# Nanobody variants against an EF-hand domain-containing protein

The target was an EF-hand domain-containing protein from unclassified Leptolyngbyaceae.

Target sequence, possibly a single domain: MLEEENLLQIIHRRLSADAQARLSYLRQRNEDGEITEMEHQELLNYVGRVEQQDVERTEALVRLAQVRGVELREFLENGEYL

Starting nanobody, numbered sequentially along the chain: QVQLVESGGGLAKPGGSLRLSCVATGTDGVLISMGWYRQAPGKDRELVAEISDTGRTKYADSVKGRFTISRDDAKNAVYLQMSDLKSEDTAVYYCNIDRFRVPFGEIQLLDYWGQGTRVTVSS

Structure prediction before any mutation:
Amino acid sequence: MLEEENLLQIIHRRLSADAQARLSYLRQRNEDGEITEMEHQELLNYVGRVEQQDVERTEALVRLAQVRGVELREFLENGEYL
Amino acid sequence: QVQLVESGGGLAKPGGSLRLSCVATGTDGVLISMGWYRQAPGKDRELVAEISDTGRTKYADSVKGRFTISRDDAKNAVYLQMSDLKSEDTAVYYCNIDRFRVPFGEIQLLDYWGQGTRVTVSS
């Protein structure tokens, strides 16, 4: 119920299913060269949200390994954060 | 783009010392373990020393007491202090680092190798 539970919530946080689908669509449009200016702005907003969540998830993974007293490589390979 | 810059190899006499350095540039993500492997002619590459993100070390039995690994995370560097060198230490020494990234929520474990630096110990 402690710091570990909060870290696990951060580690598991994702965009909603609808947001993930929209992001995937926009990325494909960009790769195909058909993305509009409005769609490109929307893509940048989603990418920014994902990048921030990735930063927070990275910090939480490192912190959780420290709290548990385990080596980071073993922690990541064994899926102990699932 | 991660690049490893190795230095410090060369020729030494038995009983001598060398210090190997490896600096990682272009890193994003988190460095996990850093270490040194070596390969002598006609032999398989073997672990020499490794240091984890928490500072725990691992050494090959053949170098314990003679070699010391250390890391400087501010510089993204790993060092191998080699003392009491023996002819059996002659090899190409390779820097290895592990890191992880979390692109779009997916953990990637990636490892990188240097090009190697030659150490020759001759009587």

All structures and binding effects were computed, and experiments would be needed to confirm them.

## 1. Pro103→Leu

The binder's Pro103, in CDR3, only grazed target Asp54. With Pro103→Leu, predicted binding was stronger than that of the starting design, and this variant became the current lead.

Leucine made equally little contact, but neighboring Val102 gained packing against target Asp54 and a backbone hydrogen bond to Thr58. Removing the rigid proline may have let the loop settle against the target helix.

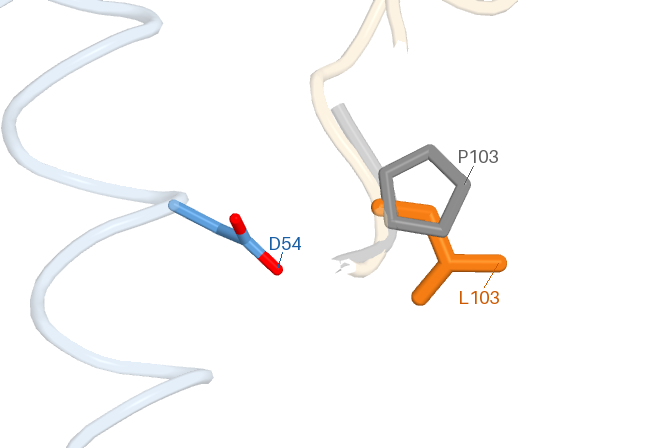
Pro103→Leu beside target Asp54, with the old side chain in gray, the new one in orange and target residues in blue. Throughout, dashed lines are the polar contacts of just the one model drawn; a bond that most other predictions lack is treated as absent in the text.

## 2. Asp98→Glu, Phe100→Leu and Gly105→Ile

In CDR3, Asp98 formed a salt bridge with target Arg73, and the Gly105 backbone hydrogen-bonded to Asp54. Phe100 lay against a largely nonpolar target patch of Thr58, Leu61, Val62, Leu72 and Leu76. The three swaps gave what was likely a far poorer binder than the current lead.

No reliable bound structure emerged. Leucine may have covered the patch less well than the ring, although the swaps could not be judged separately.

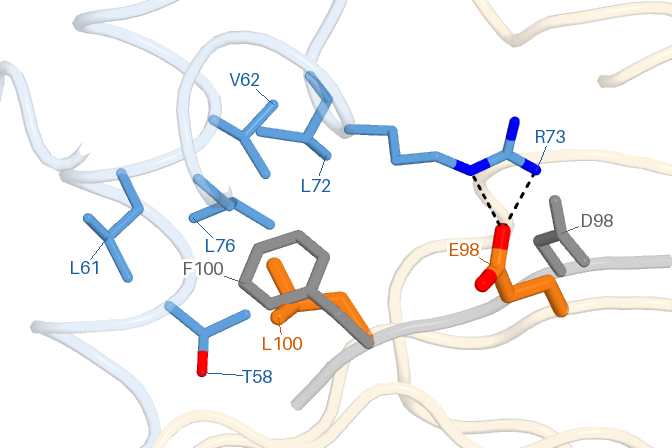
Phe100→Leu and Asp98→Glu with target Thr58, Leu61, Val62, Leu72, Arg73 and Leu76.

## 3. Phe100→Trp and Phe104→Pro

Phe100 occupied the nonpolar patch, while Phe104, also in CDR3, touched target Val50 and hydrogen-bonded through its backbone to Asp54. Under these swaps, modelled binding was much worse.

The binder's placement was uncertain. Tryptophan may have been too large, and proline, which lacks a backbone NH, may have disrupted the bond to Asp54.

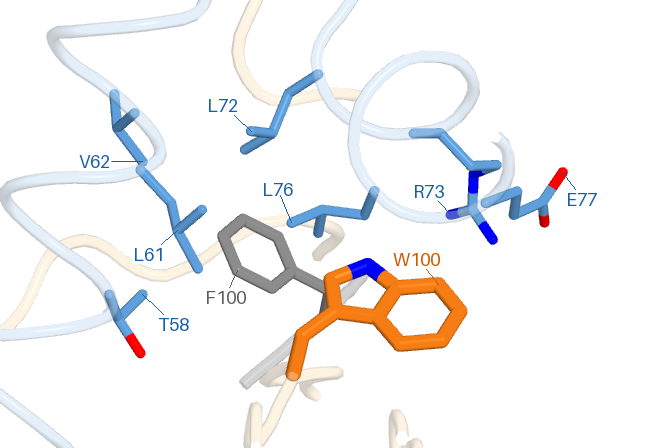
Phe100→Trp with target Thr58, Leu61, Val62, Leu72 and Leu76.

## 4. Phe100→Ser and Ile107→Val

Next to the Phe100 contact, CDR3 residue Ile107 rested on target Leu61 and Tyr81. The variant showed sharply reduced predicted binding.

It had no dependable binding orientation. Both swaps removed nonpolar bulk, which probably left the target's hydrophobic surface poorly covered.

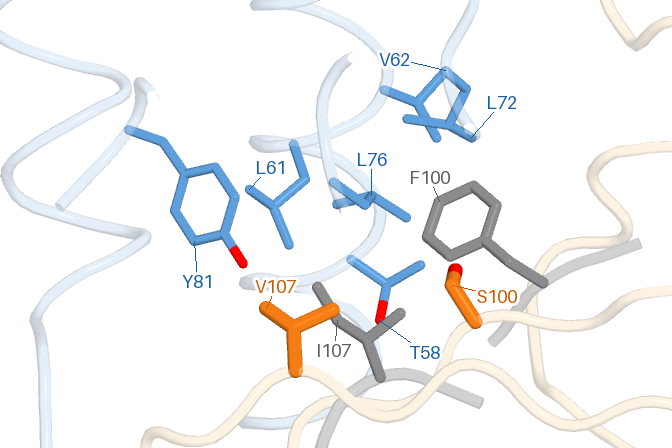
Phe100→Ser and Ile107→Val with target Thr58, Leu61, Val62, Leu72, Leu76 and Tyr81.

## 5. Arg56→Met, Val102→Pro and Gly105→Glu

Arg56 in CDR2 formed a salt bridge with target Glu71. Val102 lay along target Asp54, Arg57 and Thr58, with a backbone bond to Thr58, and Gly105 bonded to Asp54. This variant's computed binding was far weaker than that of the current lead.

The complex could not be modelled with confidence. Proline could have distorted the loop, and glutamate could have been repelled by target Asp54, but neither effect was isolated.

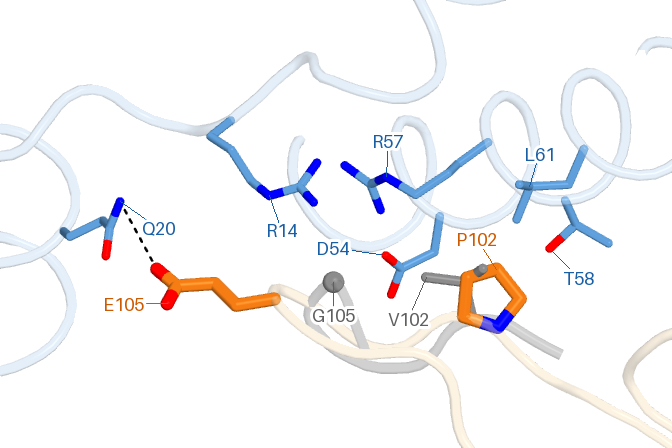
Val102→Pro and Gly105→Glu with target Arg14, Asp54, Arg57, Thr58 and Leu61.

## 6. Ser52→Glu, Phe100→Leu and Phe104→Gly

Ser52 in CDR2 hydrogen-bonded to target Glu71, Phe100 covered the nonpolar patch, and Phe104 contacted target Val50 and Asp54. The combination was predicted to be a much poorer binder.

No convincing binding mode was found. An acid facing Glu71 and a smaller residue on the patch were both plausible causes.

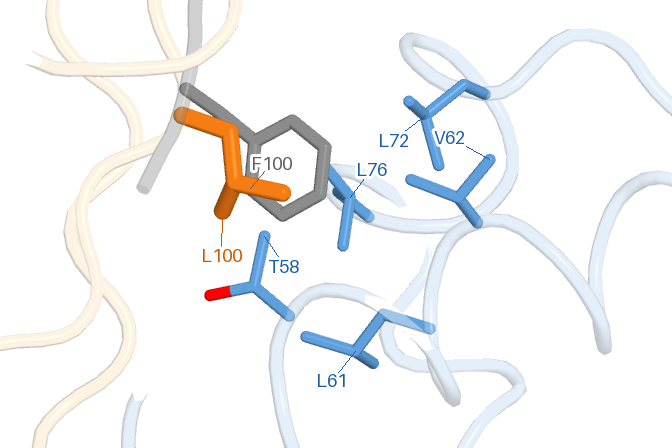
Phe100→Leu with target Thr58, Leu61, Val62, Leu72 and Leu76.

## 7. Asp53→Glu and Phe100→Pro

Asp53 in CDR2 touched target Leu72 and sat near the like-charged Glu71, while Phe100 spanned the patch. With both replaced, expected binding was far worse.

The binder's position was unresolved. Glutamate retained the negative charge, so losing the aromatic ring and constraining the backbone seemed the likelier explanation.

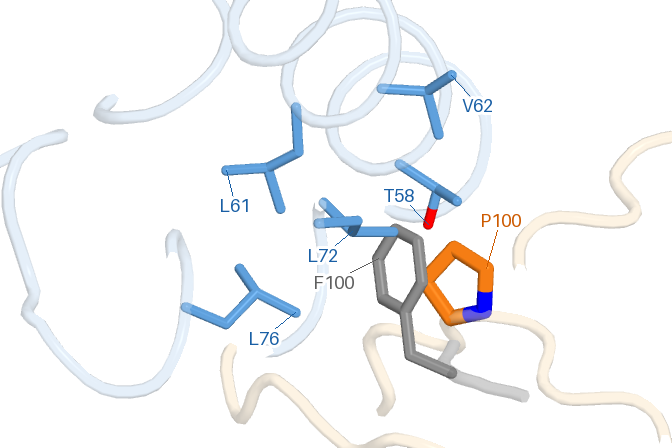
Phe100→Pro with target Thr58, Leu61, Val62, Leu72 and Leu76.

## 8. Phe100→Val

This swap changed only the binder residue that contacted target Thr58, Leu61, Val62, Leu72 and Leu76. The variant showed greatly reduced computed binding.

Valine reached only Leu76, and the binder's Asp53 no longer lay close to target Glu71. Hydrophobic character alone was apparently insufficient without the breadth of the phenyl ring.

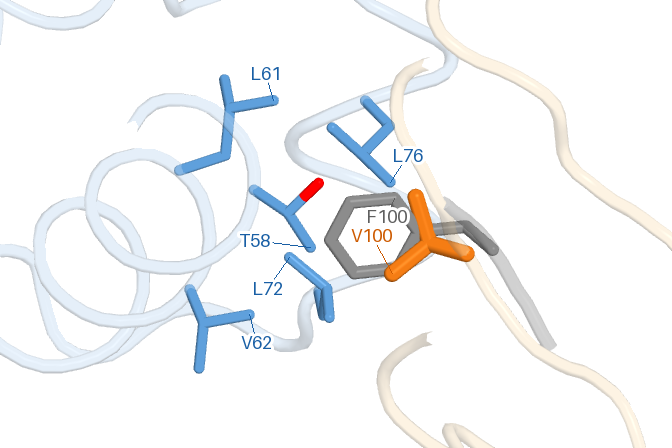
Phe100→Val with target Thr58, Leu61, Val62, Leu72 and Leu76.

## 9. Arg56→Tyr, Asp98→Asn and Phe104→Gly

Arg56 and Asp98 formed salt bridges with target Glu71 and Arg73, respectively, and Phe104 contacted Val50 and Asp54. Predicted binding was on par with that of the current lead, which was retained.

Tyr56 packed against target Glu71, and Asn98 hydrogen-bonded to Arg73. Gly104 lost the Val50 contact but kept the backbone bond to Asp54. Unless gains and losses cancelled, neither salt bridge nor the Phe104 ring was essential.

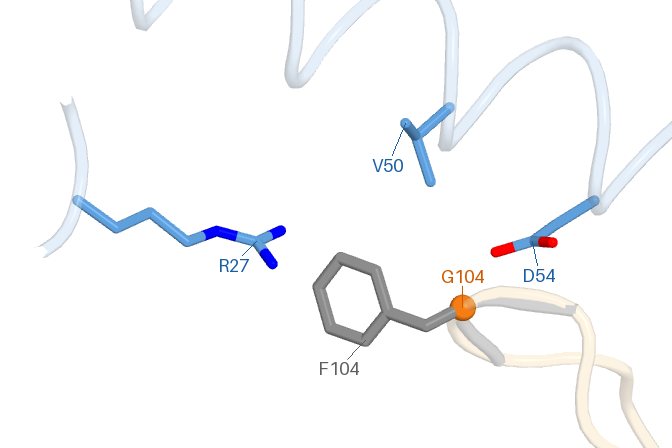
Phe104→Gly with target Arg27, Val50 and Asp54.

## 10. Ile32→Glu and Gly105→His

Ile32 in CDR1 rested against target Leu72 and Arg73, and Gly105 made its backbone bond to Asp54. These swaps likely produced a far poorer binder.

Glu32 touched the same residues. His105 kept the backbone bond, packed against target Arg14 and Arg57, and hydrogen-bonded to Arg57. The added contacts did not explain the decline, which may have reflected a charge buried beside Leu72 or strain from replacing glycine.

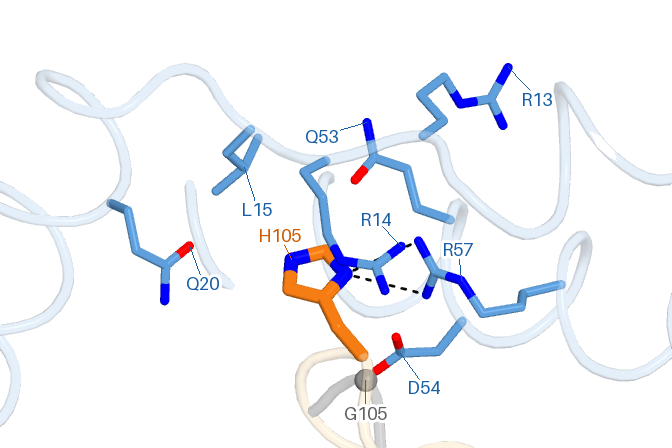
Gly105→His with target Arg14, Gln53, Asp54 and Arg57.

## 11. Phe100→Tyr

This swap added a hydroxyl group to the ring lying on the target's nonpolar patch. Under Phe100→Tyr, modelled binding was much worse.

No trustworthy complex was obtained. The site probably lacked room or a polar partner for the hydroxyl, so an aromatic ring was not sufficient in itself.

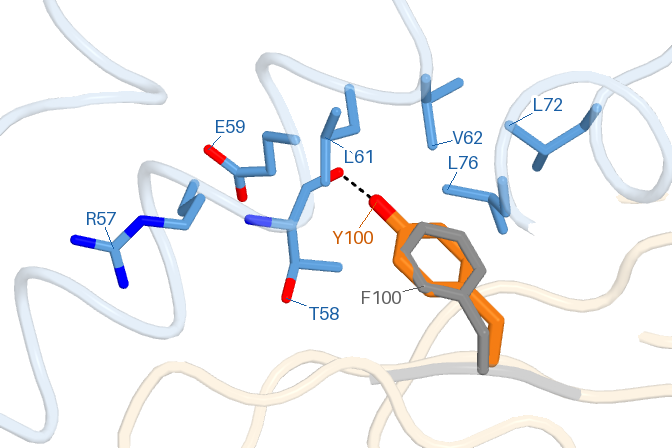
Phe100→Tyr with target Thr58, Leu61, Val62, Leu72 and Leu76.

## 12. Phe100→Glu and Val102→Thr

Phe100 covered the patch, and Val102 lay along target Asp54, Arg57 and Thr58. The variant showed severely reduced predicted binding.

Its placement on the target was unreliable. Threonine resembles valine in shape, so a carboxylate among the target's leucines was the more probable cause.

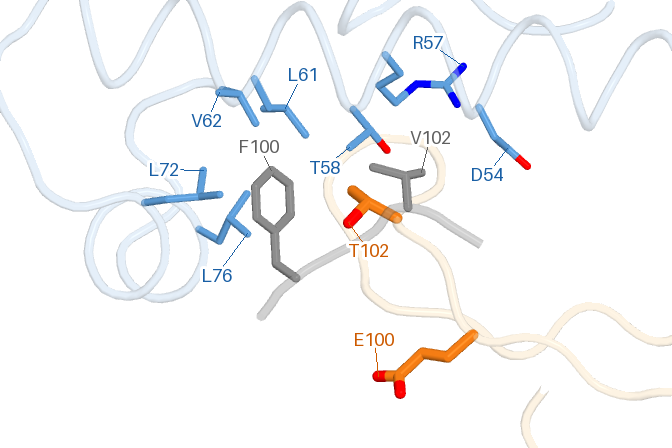
Val102→Thr and Phe100→Glu with target Asp54, Arg57, Thr58, Leu61, Leu72 and Leu76.

## 13. Asp98→Gln and Gln108→Ile

Asp98 packed against target Arg73 and formed a salt bridge with it, whereas Gln108, also in CDR3, had no persistent target contact. Computed binding was stronger than that of the current lead, and both swaps were carried forward.

Gln98 hydrogen-bonded to target Arg73, Ile108 made no lasting contact, and the binder's Ile32 gained packing against target Leu76. As with asparagine, a neutral amide appeared adequate at position 98. The gain may have come from a small shift in loop packing, but could not be assigned to either swap.

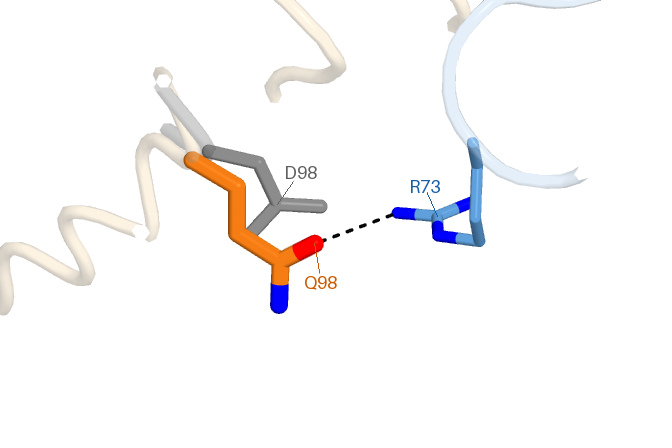
Asp98→Gln with target Arg73.

## 14. Val102→Lys and Gly105→His

Val102 contacted target Asp54, Arg57 and Thr58, and the Gly105 backbone bonded to Asp54. The pair of swaps was expected to give a much poorer binder than the new lead.

No credible bound arrangement emerged. Lysine may have been repelled by target Arg57, and histidine may have hindered a loop shape available to glycine.

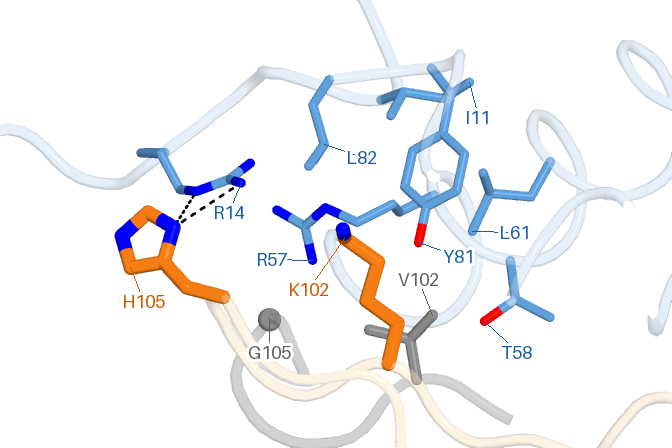
Val102→Lys and Gly105→His with target Arg14, Arg57, Thr58 and Leu61.

## 15. Ser33→Arg and Asp53→Lys

In the current lead, Ser33 of CDR1 hydrogen-bonded to target Arg73, and Asp53 touched Leu72 near Glu71. Under these swaps, predicted binding was far worse.

The binding orientation was uncertain. Although positive charges might have complemented target Glu71, these long side chains may have crowded the interface or repelled Arg73.

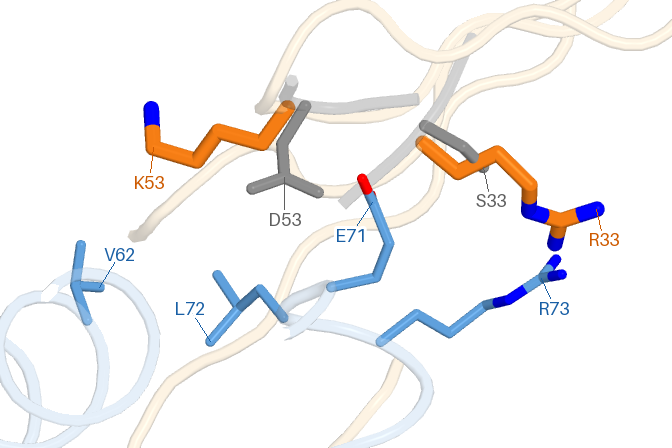
Asp53→Lys and Ser33→Arg with target Val62, Glu71, Leu72 and Arg73.

## 16. Ser33→Pro

Here only Ser33, the CDR1 hydrogen-bond partner of target Arg73, was replaced. The variant showed greatly reduced modelled binding.

Proline touched Arg73 without hydrogen-bonding to it. The binder's Ile32 also lost contact with target Leu76, as did Phe100 with Leu72. The swap therefore appeared both to remove a polar contact and to disturb nearby hydrophobic packing.

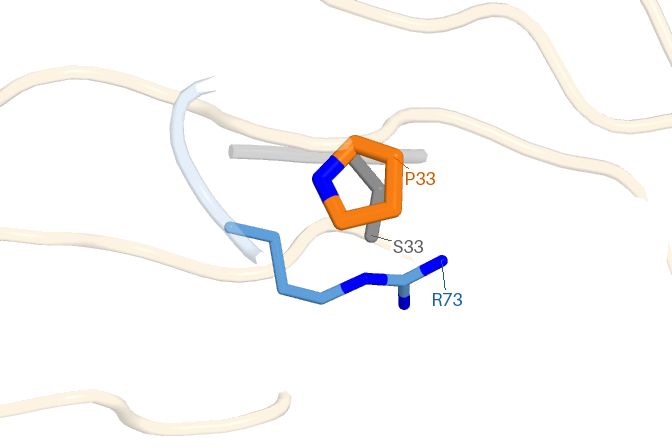
Ser33→Pro with target Arg73.

## 17. Ser33→Arg, Thr54→Ile and Gly105→Leu

Ser33 bonded to target Arg73, Thr54 in CDR2 bonded to and packed against Glu71, and Gly105 bonded to Asp54. Predicted binding was weaker than that of the current lead.

Arg33 formed a salt bridge with target Glu71, and Leu105 kept its backbone bond while reaching target Arg14, Val50, Gln53 and Arg57. However, the hydrogen bonds from positions 33 and 54 disappeared. So did the salt bridge from the binder's Glu50 to Arg73 and the packing of Ile32 against Leu76. These losses probably outweighed the new contacts.

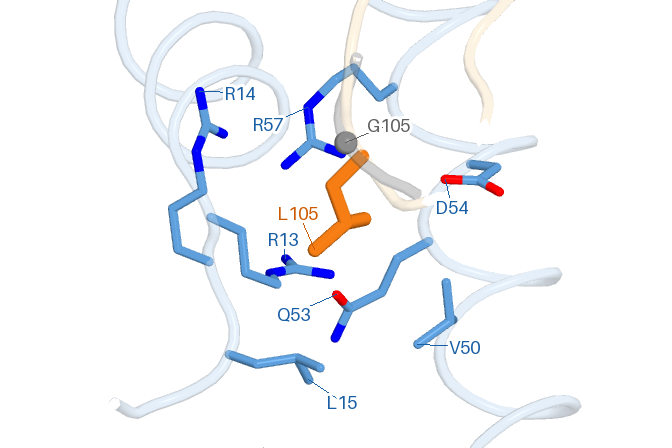
Gly105→Leu with target Arg14, Val50, Gln53, Asp54 and Arg57.

## 18. Asp28→Ile, Leu109→Arg and Leu110→Phe

Asp28 in CDR1 and Leu109 and Leu110 in CDR3 had no consistent target contacts in the current lead. The three swaps gave what was likely a better binder, and all were kept.

Arg109 formed a salt bridge with target Glu77, while Ile28 and Phe110 made no stable contact. The binder's Asp53 also no longer sat close to target Glu71. The new charge pair and reduced repulsion were plausible contributors, although no swap was tested alone.

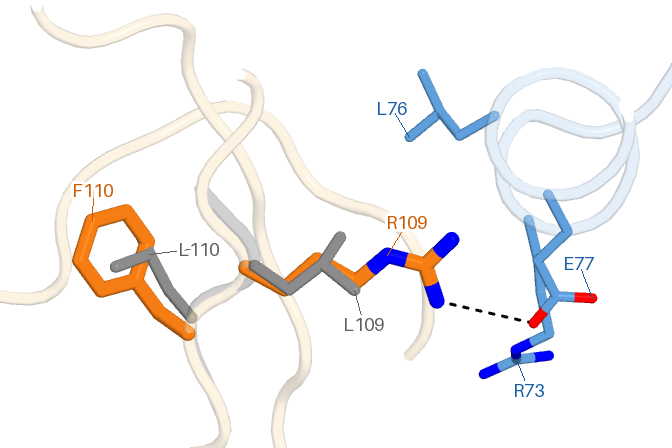
Leu109→Arg and Leu110→Phe with target Arg73, Leu76 and Glu77.

## Final design and target preferences

Variant 18 was the best overall, carrying Asp28→Ile, Asp98→Gln, Pro103→Leu, Gln108→Ile, Leu109→Arg and Leu110→Phe. Its predicted binding was far better than that of the starting design, with moderate confidence in the modelled interface.

Final sequence: QVQLVESGGGLAKPGGSLRLSCVATGTIGVLISMGWYRQAPGKDRELVAEISDTGRTKYADSVKGRFTISRDDAKNAVYLQMSDLKSEDTAVYYCNIQRFRVLFGEIIRFDYWGQGTRVTVSS

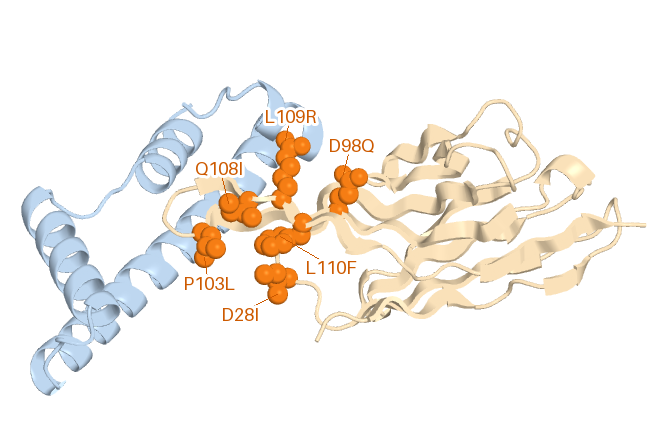
The final complex, with the target in pale blue, the binder in pale orange and side chains that differ from the start as orange spheres.

The predictions most clearly favored phenylalanine at binder position 100, covering target Thr58, Leu61, Val62, Leu72 and Leu76. Every variant that replaced it fared far worse, including the single swaps to valine and tyrosine. Nonpolar Val30, Ile32, Val102 and Ile107 supplied the surrounding packing. Backbone bonds from positions 102, 104 and 105 held CDR3 against target Thr58 and Asp54, and leucine was preferred to proline at 103.

Around the patch, the predictions favored polar partners for the target's charges: Ser33, Glu50 and Gln98 for Arg73, Ser52 and Thr54 for Glu71, and Arg109 for Glu77. Positions 56, 98 and 104 appeared more tolerant of change. Proline at 33 was disfavored, as were variants with larger residues at 33 or 105 or a charge at 32 or 102, although those swaps were tested only in combination.